Mutating a nanobody against a bacterial acyltransferase

The target is a 1-acyl-sn-glycerol-3-phosphate acyltransferase from a candidate division Zixibacteria bacterium, or possibly one domain of it.

Target sequence: MKLFYRFSSAAARIYAKIFYGVRVYGQENLNFEGPALLASNHISLFDPPLLGGMIPFEIHFMAKAELFEKPLFGRLISALNAFPVKRGMIDRRALKISGEILARGGRVLVFPEGTRQKSGILAKPRPGAAKLAIDYNVPVLPICLMNTNRLRHMIFSRNHLKICYGELIDTGSFMPDASEKERIYGLSDKIMAEIANLQEFLKTA

The binder is a nanobody (VHH), starting from this sequence: DVQLQASGGGSVQAGGSLRLSCVASQNISNFWSWGWYRQVPGSQRERVALIRDDEPFYAGSVEGRFTISRDNAKNSIYLQMNNLKPEDSAVYYCRAFATKYYWGQGTQVTVSS

The two are predicted to dock like this:
């Protein structure tokens, strides 16, 4: 792990613990080898830095291309494993970069919903996350975040930010008799079903 | 919370046709995908057809004979089954998905030689 990433991750973790009392469930599910796609619901701008702080290994994530045009800020987020993505229906460069990271044994954070869902209600997934996992034959780690859309209400409160890590979803044997397109849709729905199960757990945790 | 009512099963001679219907208690546009599954006693449920983003998918054993469709105005999903074979005999279940899987009660289809 790069020294600057390690320091920045520790700072984010300490900040989240002190000001928001973050609670983590399923930490044992992070104990795996090799590349993976980390698939999380998305409800706040703070979701990537929170996960970067709380996850004990390096993760890579997409960030708006416009942020990289700011000279010092662009360098900062690049050093923290952010890579640019353009708005639009197809961003072939971002998918290629994700694939190269996975092929090198890296771990990529994606948000299958494609946009932030500030209400916390899970939305229909876009197929891109499942396509990456299938194309590169990597498992998917489902993640659910709770209360990051309510930071004003959570600071120094008894109602904590919550993270739950689910069990790895195997992609190599997923729907082996289906066409590739059906496998992509089916895995997309499976990922969201697992995130929904984690969300139900967190409601009562 | 979500109710799916499957109907349209029955007995038919080989080569015949049946049309299965599944009516949802909620607006079917609230769901991400729909499917038909079938089960023969002693076996697991198997996928027959699925519709997602207006694109249908079929099991190889039924492709070209079965057609899945939906009618948003009637809150209904259909399975048109043509050129039925005895091996198509099973209990047929409709399924909806949006974060959770919702299953209808089965409807029996029996195809005689």
């Amino acid at each position: 792990m790069k020294l600057f990433y390690r320091f920045s991750s520790a700072a984010a973790r300490i900040y989240a613990k002190i000001f928001y009392g973050v609670r983590v469930y399923g930490q044992e599910n992070l104990n795996f080898e090799g590349p993976a796609l980390l698939a999380s619901n998305h409800i706040s701008l703070f979701d990537p830095p929170l996960l970067g702080g709380m996850i004990p290994f390096e993760i890579h994530f997409m960030a708006k291309a416009e942020l990289f045009e700011k000279p010092l800020f662009g360098r900062l987020i690049s050093a923290l494993n952010a890579f640019p993505v353009k708005r639009g229906m197809i961003d072939r460069r971002a998918l290629k970069i994700s694939g190269e990271i996975l092929a090198r044994g890296g771990r990529v954070l994606v948000f299958p919903e494609g946009t932030r869902q500030k209400s916390g209600i899970l939305a229909k997934p876009r197929p891109g996350a499942a396509k990456l996992a299938i194309d590169y034959n990597v498992p998917v780690l489902p993640i659910c975040l709770m209360n990051t859309n309510r930071l004003r209400h959570m600071i120094f409160s008894r109602n904590h930010l919550k993270i739950c890590y689910g069990e790895l979803i195997d992609t190599g044997s997923f729907m082996p008799d289906a066409s590739e397109k059906e496998r992509i849709y089916g895995l997309s729905d499976k990922i969201m079903a697992e995130i929904a199960n984690l969300q139900e757990f967190l409601k009562t945790a | 919370d979500v109710q799916l009512q499957a109907s349209g099963g029955g007995s038919v001679q080989a080569g015949g046709s049946l049309r299965l219907s599944c009516v949802a208690s909620q607006n079917i546009s609230n769901f991400w995908s729909w499917g038909w599954y079938r089960q023969v006693p002693g076996s697991q449920r198997e996928r027959v057809a699925l519709i997602r983003d207006d694109e249908p998918f079929y099991a190889g054993s039924v492709e070209g004979r079965f057609t899945i469709s939906r009618d948003n105005a009637k809150n209904s999903i259909y399975l048109q089954m043509n050129n039925l074979k005895p091996e198509d005999s099973a209990v047929y279940y409709c399924r909806a998905f949006a974060t959770k899987y919702y299953w209808g009660q089965g409807t029996q289809v029996t195809v005689s030689s």

The site lies on the target's helical stretch from Lys181 to Glu200 and the neighbouring loop from Leu122 to Pro125. Numbering runs sequentially along each chain and follows no antibody scheme. All structures and outcomes here are computed predictions, untested by experiment. Each variant is made from the best design so far and compared with it.

What happens when the binder's CDR2 takes D53F and F57I together? In the starting design, Asp53 forms a salt bridge with the target's Lys124, and Phe57 rests against its Lys181, Glu182 and Tyr185. The variant is predicted to bind far worse and is dropped. It has no reliable pose from which to read contacts. Losing the charge, the ring or both could be responsible, and this pair cannot separate them.

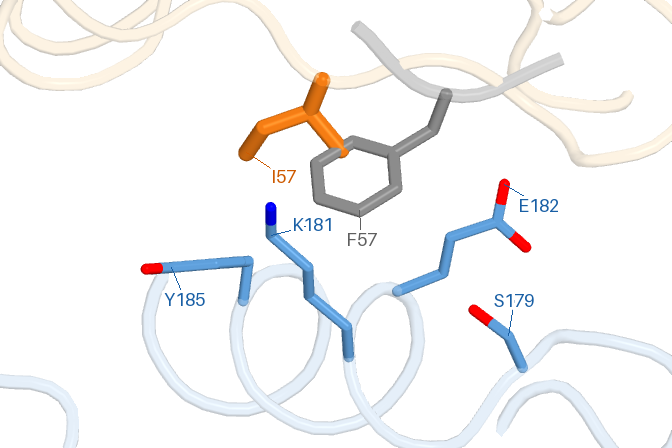
F57I beside the target's Lys181, Glu182 and Tyr185, with the old side chain in gray, the new one in orange and target residues in blue. In every panel, a dashed line is a polar contact in that particular model; the text counts only contacts that most of the models share.

How does F57M fare, putting a flexible chain where the ring meets the target's Lys181, Glu182 and Tyr185? It is inferior by the score, so the starting design stays. Met57 touches the same residues. Elsewhere, the binder's Trp32 reaches the target's Leu122, and its Arg52 trades packing on Lys124 for a hydrogen bond to the backbone of Pro125. A flat, rigid ring may simply fit this patch more closely than methionine does.

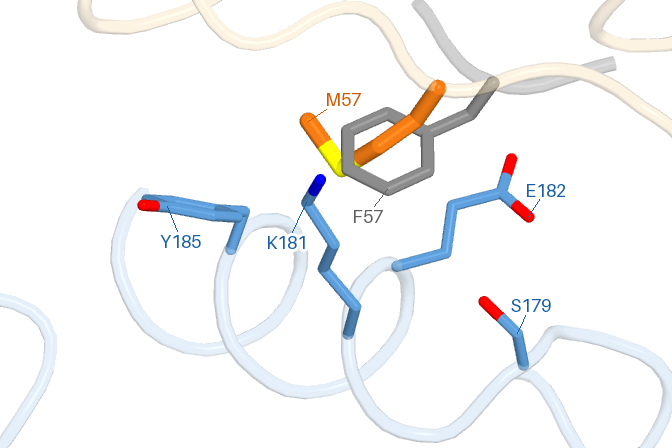
F57M with the target's Lys181, Glu182 and Tyr185.

What does W32D do in CDR1? The binder's Trp32 lies against the target's Ala123, Lys124, Pro125 and Met192. The mutation is predicted to diminish binding sharply, and it is discarded. No dependable pose emerges. Although aspartate could in principle pair with Lys124, the patch is largely nonpolar and probably needs the broad cover that tryptophan gives.

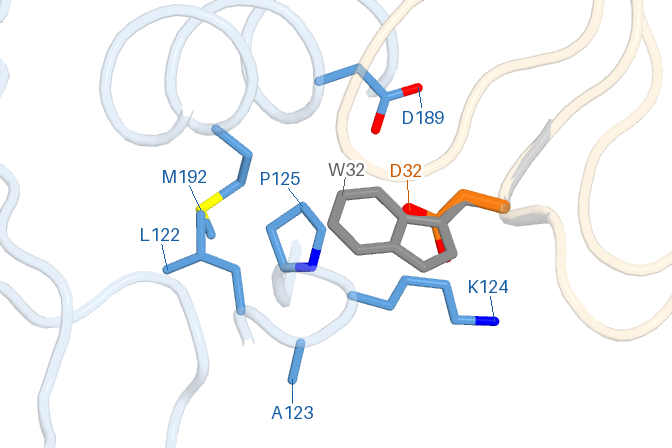
W32D, laid onto the earlier design's pose, with the target's Leu122 to Pro125, Asp189 and Met192.

What about T99A in CDR3, where the binder's threonine touches the target's Leu122? This variant is predicted to bind better and becomes the best design so far. Ala99 keeps the Leu122 contact, and the binder's adjacent Lys100 gains a salt bridge with the target's Glu200. A smaller, nonpolar side chain may suit the leucine and let the loop settle where that charge pair can form.

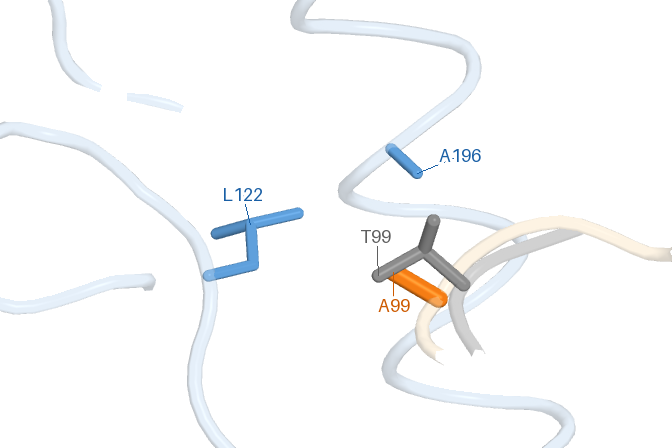
T99A near the target's Leu122 and Ala196.

How do S33N and Y101L work as a pair? The binder's Ser33 only grazes the target's Asp189, while its Tyr101 leans on Ala193. By the score the variant is far inferior, and neither mutation is kept. The complex cannot be placed with confidence. Asparagine might crowd Asp189, or leucine might be a poor substitute for the ring, but neither can be singled out.

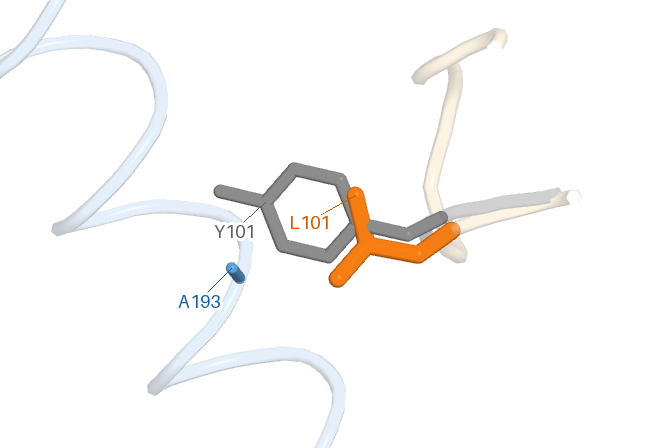
Y101L, laid onto the earlier design's pose, beside the target's Ala193.

What comes of combining F97V and K100R in CDR3? The binder's Phe97 sits against the target's Asp189 and Ala193, and its Lys100 both touches Glu200 and forms a salt bridge with it. The pair is predicted to boost binding, and both mutations are carried forward. Val97 touches only Asp189, while Arg100 keeps the salt bridge and rests on Ala196.

The binder also gains a hydrogen bond from Ser33 to Asp189, a backbone-to-backbone hydrogen bond from Ala99 to Ala193, and packing of Arg47 on Glu182. Its Arg52 stops packing on Lys124, and its Asp53 on Tyr185. Removing the ring may let the binder draw closer to the helix, or arginine may steady the loop, so the credit stays with the pair.

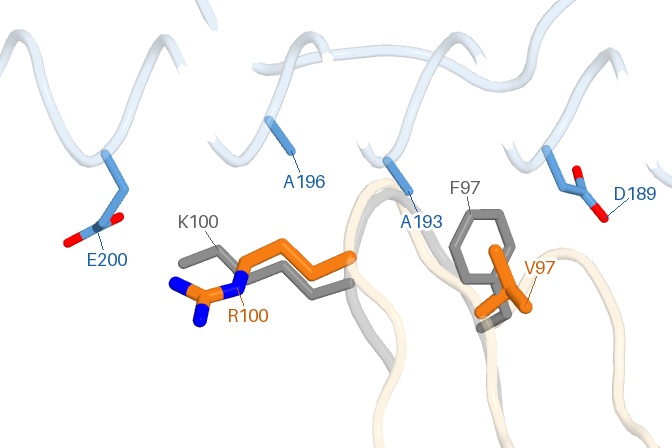
F97V and K100R with the target's Asp189, Ala193, Ala196 and Glu200.

What is the effect of S33T, given that the binder's serine now hydrogen-bonds to the target's Asp189? The variant is superior by the score and takes over as the best design so far. Thr33 makes the same bond, and the binder's Arg52 ceases to pack on Asp189. The contacts do not explain the gain, though threonine's extra methyl group may help hold the hydroxyl in position.

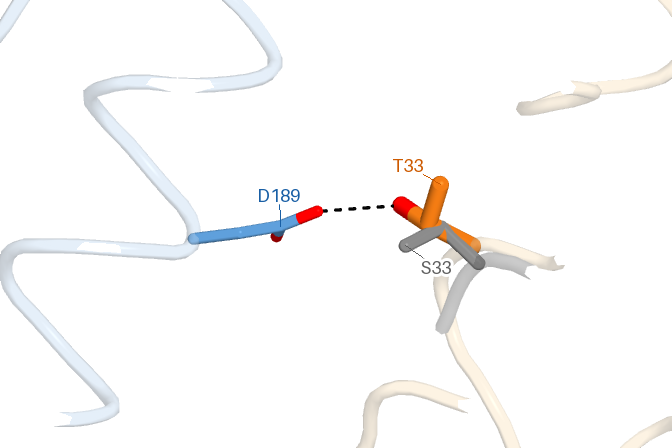
S33T next to the target's Asp189.

How does the design respond to F57A, which trims the side chain lying on the target's Lys181, Glu182 and Tyr185 to a methyl group? Predicted binding is much worse, and Phe57 stays. Ala57 reaches only Glu182, and the binder's Glu55 no longer packs on Lys181. Its Arg52 also moves away from the like charge of Lys124, but any relief seems too small to make up for the surface left uncovered.

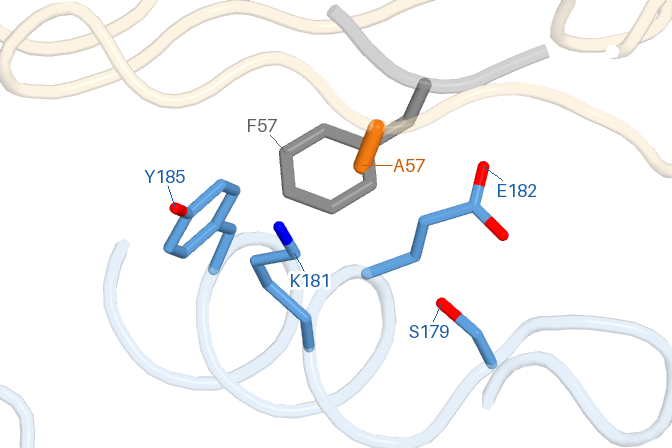
F57A with the target's Lys181, Glu182 and Tyr185.

What does W34L change, at a CDR1 position that makes no lasting contact with the target? The score is about level, and the mutation is not adopted. Leu34 makes no steady contact either, which suggests that this position contributes little directly to the interface.

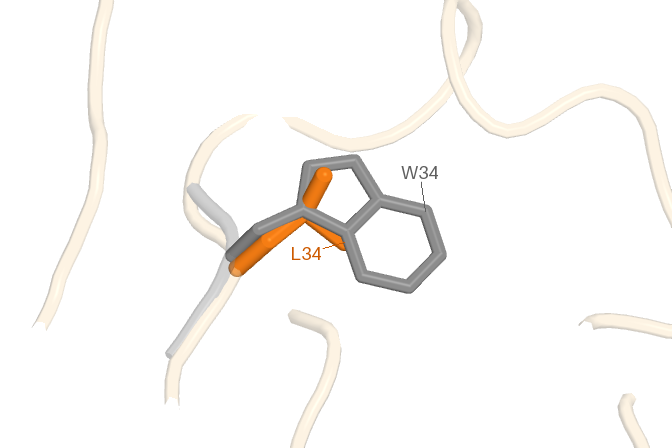
W34L, with no target residue close enough to be drawn.

What follows from D53G, at the binder aspartate that pairs with the target's Lys124? The variant is predicted to bind worse and is set aside. Gly53 has no persistent contact with the target. The lost salt bridge is the likely cause, although glycine may also loosen CDR2.

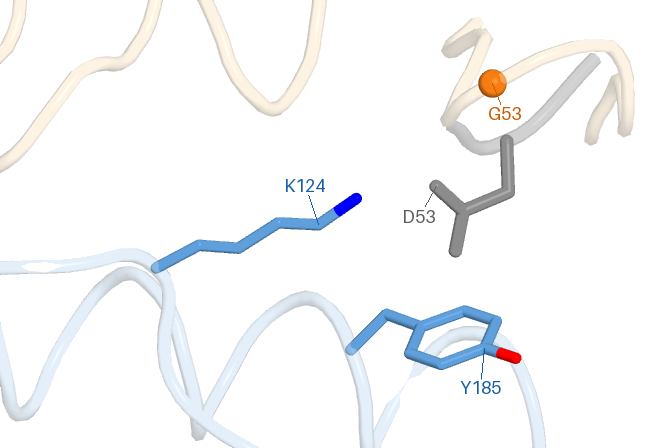
D53G near the target's Lys124 and Tyr185.

How does Y101S turn out? At this stage the binder's Tyr101 lies against the target's Asp189 and Ala193 and hydrogen-bonds to the backbone of Lys190. The mutation is predicted to diminish binding, so tyrosine is retained. Ser101 holds none of these contacts, and the backbone bond between the binder's Ala99 and Ala193 disappears too. Serine has a hydroxyl but lacks the reach, and the ring probably helps brace CDR3 against the helix.

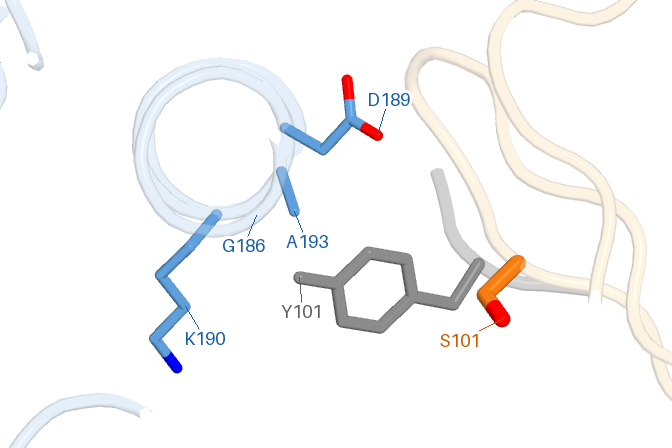
Y101S with the target's Gly186, Asp189, Lys190 and Ala193.

What does F57I do by itself, in place of the ring that touches the target's Lys181, Glu182 and Tyr185? It proves far inferior by the score and is rejected. Ile57 still touches all of them, the binder's Glu55 gains a hydrogen bond to Tyr185, and its Arg52 moves away from Lys124. These changes do not account for so large a drop. As with methionine, shape may matter more than being hydrophobic. This mutation could also have been enough to cause the earlier drop with D53F, though that was in a different background.

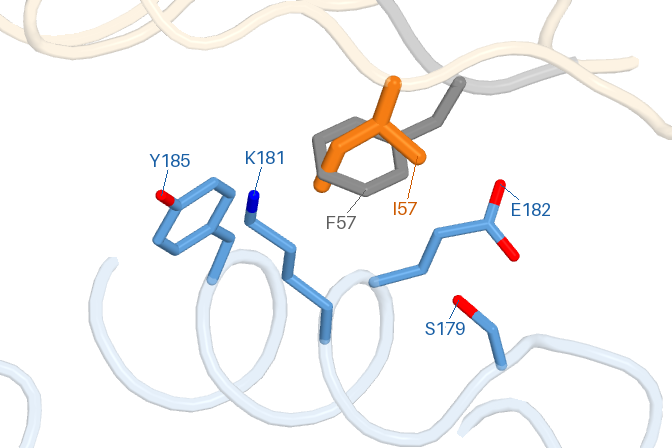
F57I with the target's Lys181, Glu182 and Tyr185.

What happens with T33V, which swaps the hydroxyl bonded to the target's Asp189 for a methyl group? The variant is predicted to bind much worse, and Thr33 remains. It yields no trustworthy pose. Valine is nearly the same shape as threonine, so the comparison points to the hydroxyl: a carboxylate enclosed at an interface generally needs hydrogen-bond donors.

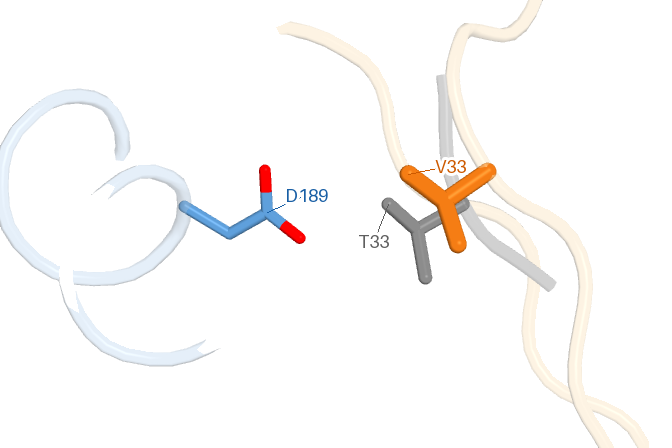
T33V next to the target's Asp189.

Where does F57G lead, leaving no side chain to face the target's Lys181, Glu182 and Tyr185? It is inferior by the score and is not kept. Gly57 just brushes Glu182. The binder's Arg47 and Leu50 stop packing on Glu182 and its Glu55 on Lys181, while the backbone of its Tyr58 gains a hydrogen bond to Glu182. That bond might be why glycine costs less than alanine or isoleucine, but the penalty clearly does not follow side-chain size.

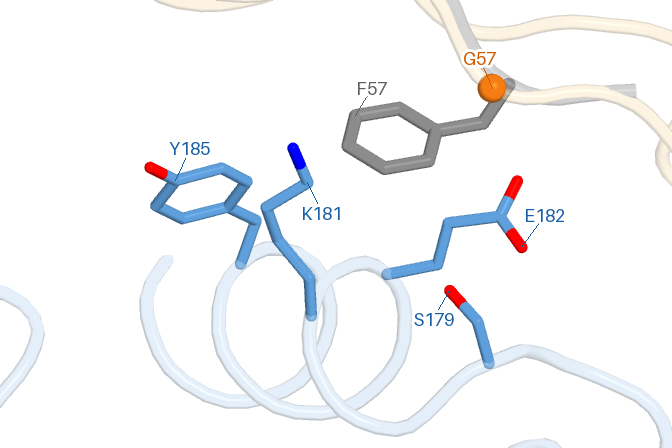
F57G with the target's Lys181, Glu182 and Tyr185.

What results from W34L together with E55D? The binder's Trp34 has no steady target contact, while its Glu55 lies along the target's Lys181 and forms a salt bridge with it. Predicted binding is essentially unchanged, and the best design so far stands. Leu34 again makes no lasting contact, and the shorter Asp55 keeps the salt bridge without the packing. Since W34L alone also made little difference, the exact length of the acid appears unimportant.

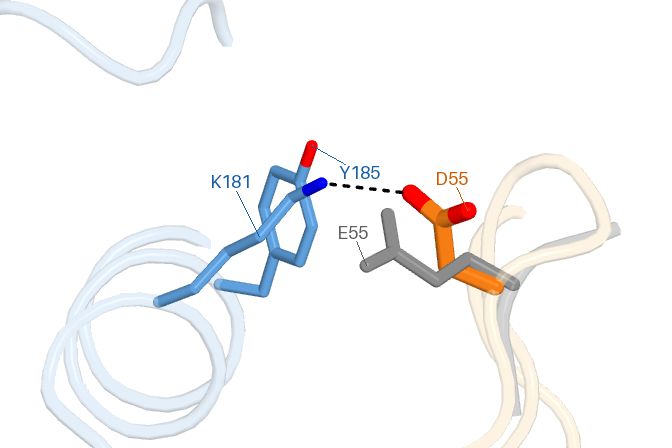
E55D with the target's Lys181 and Tyr185.

The best design overall carries S33T, F97V, T99A and K100R. It is predicted to bind far better than the starting design, and its interface is modelled with confidence.

Final sequence: DVQLQASGGGSVQAGGSLRLSCVASQNISNFWTWGWYRQVPGSQRERVALIRDDEPFYAGSVEGRFTISRDNAKNSIYLQMNNLKPEDSAVYYCRAVAARYYWGQGTQVTVSS

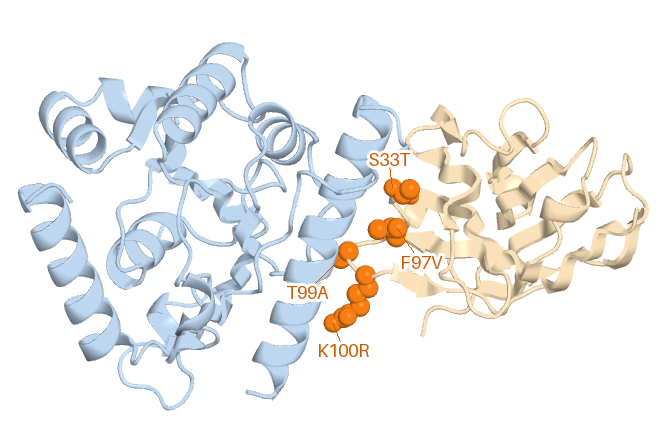
The final complex, with the target in pale blue, the binder in pale orange and the side chains that differ from the start as orange spheres.

What does this target want from a binder? The predictions favor aromatic side chains at three binder positions: Trp32 over the target's Ala123 to Pro125 and Met192, Phe57 on Lys181, Glu182 and Tyr185, and Tyr101 along Asp189 and Ala193. They favor a hydroxyl at position 33 for Asp189, with threonine ahead of serine, and a small alanine at 99 beside Leu122. Val97 and Arg100 are favored as a pair, with the arginine reaching Glu200.

Around these, the modelled charges complement the target's: Asp53 meets Lys124, and either acid at 55 meets Lys181. The binder's Arg47 and Arg52 pair with Glu182 and Asp189, though neither was mutated. Position 34 tolerates leucine without gain. The predictions argue against aspartate at 32, losing the hydroxyl at 33, stripping the acid from 53, shrinking 101 to serine, and replacing the ring at 57, even with a hydrophobic side chain that touches the same residues.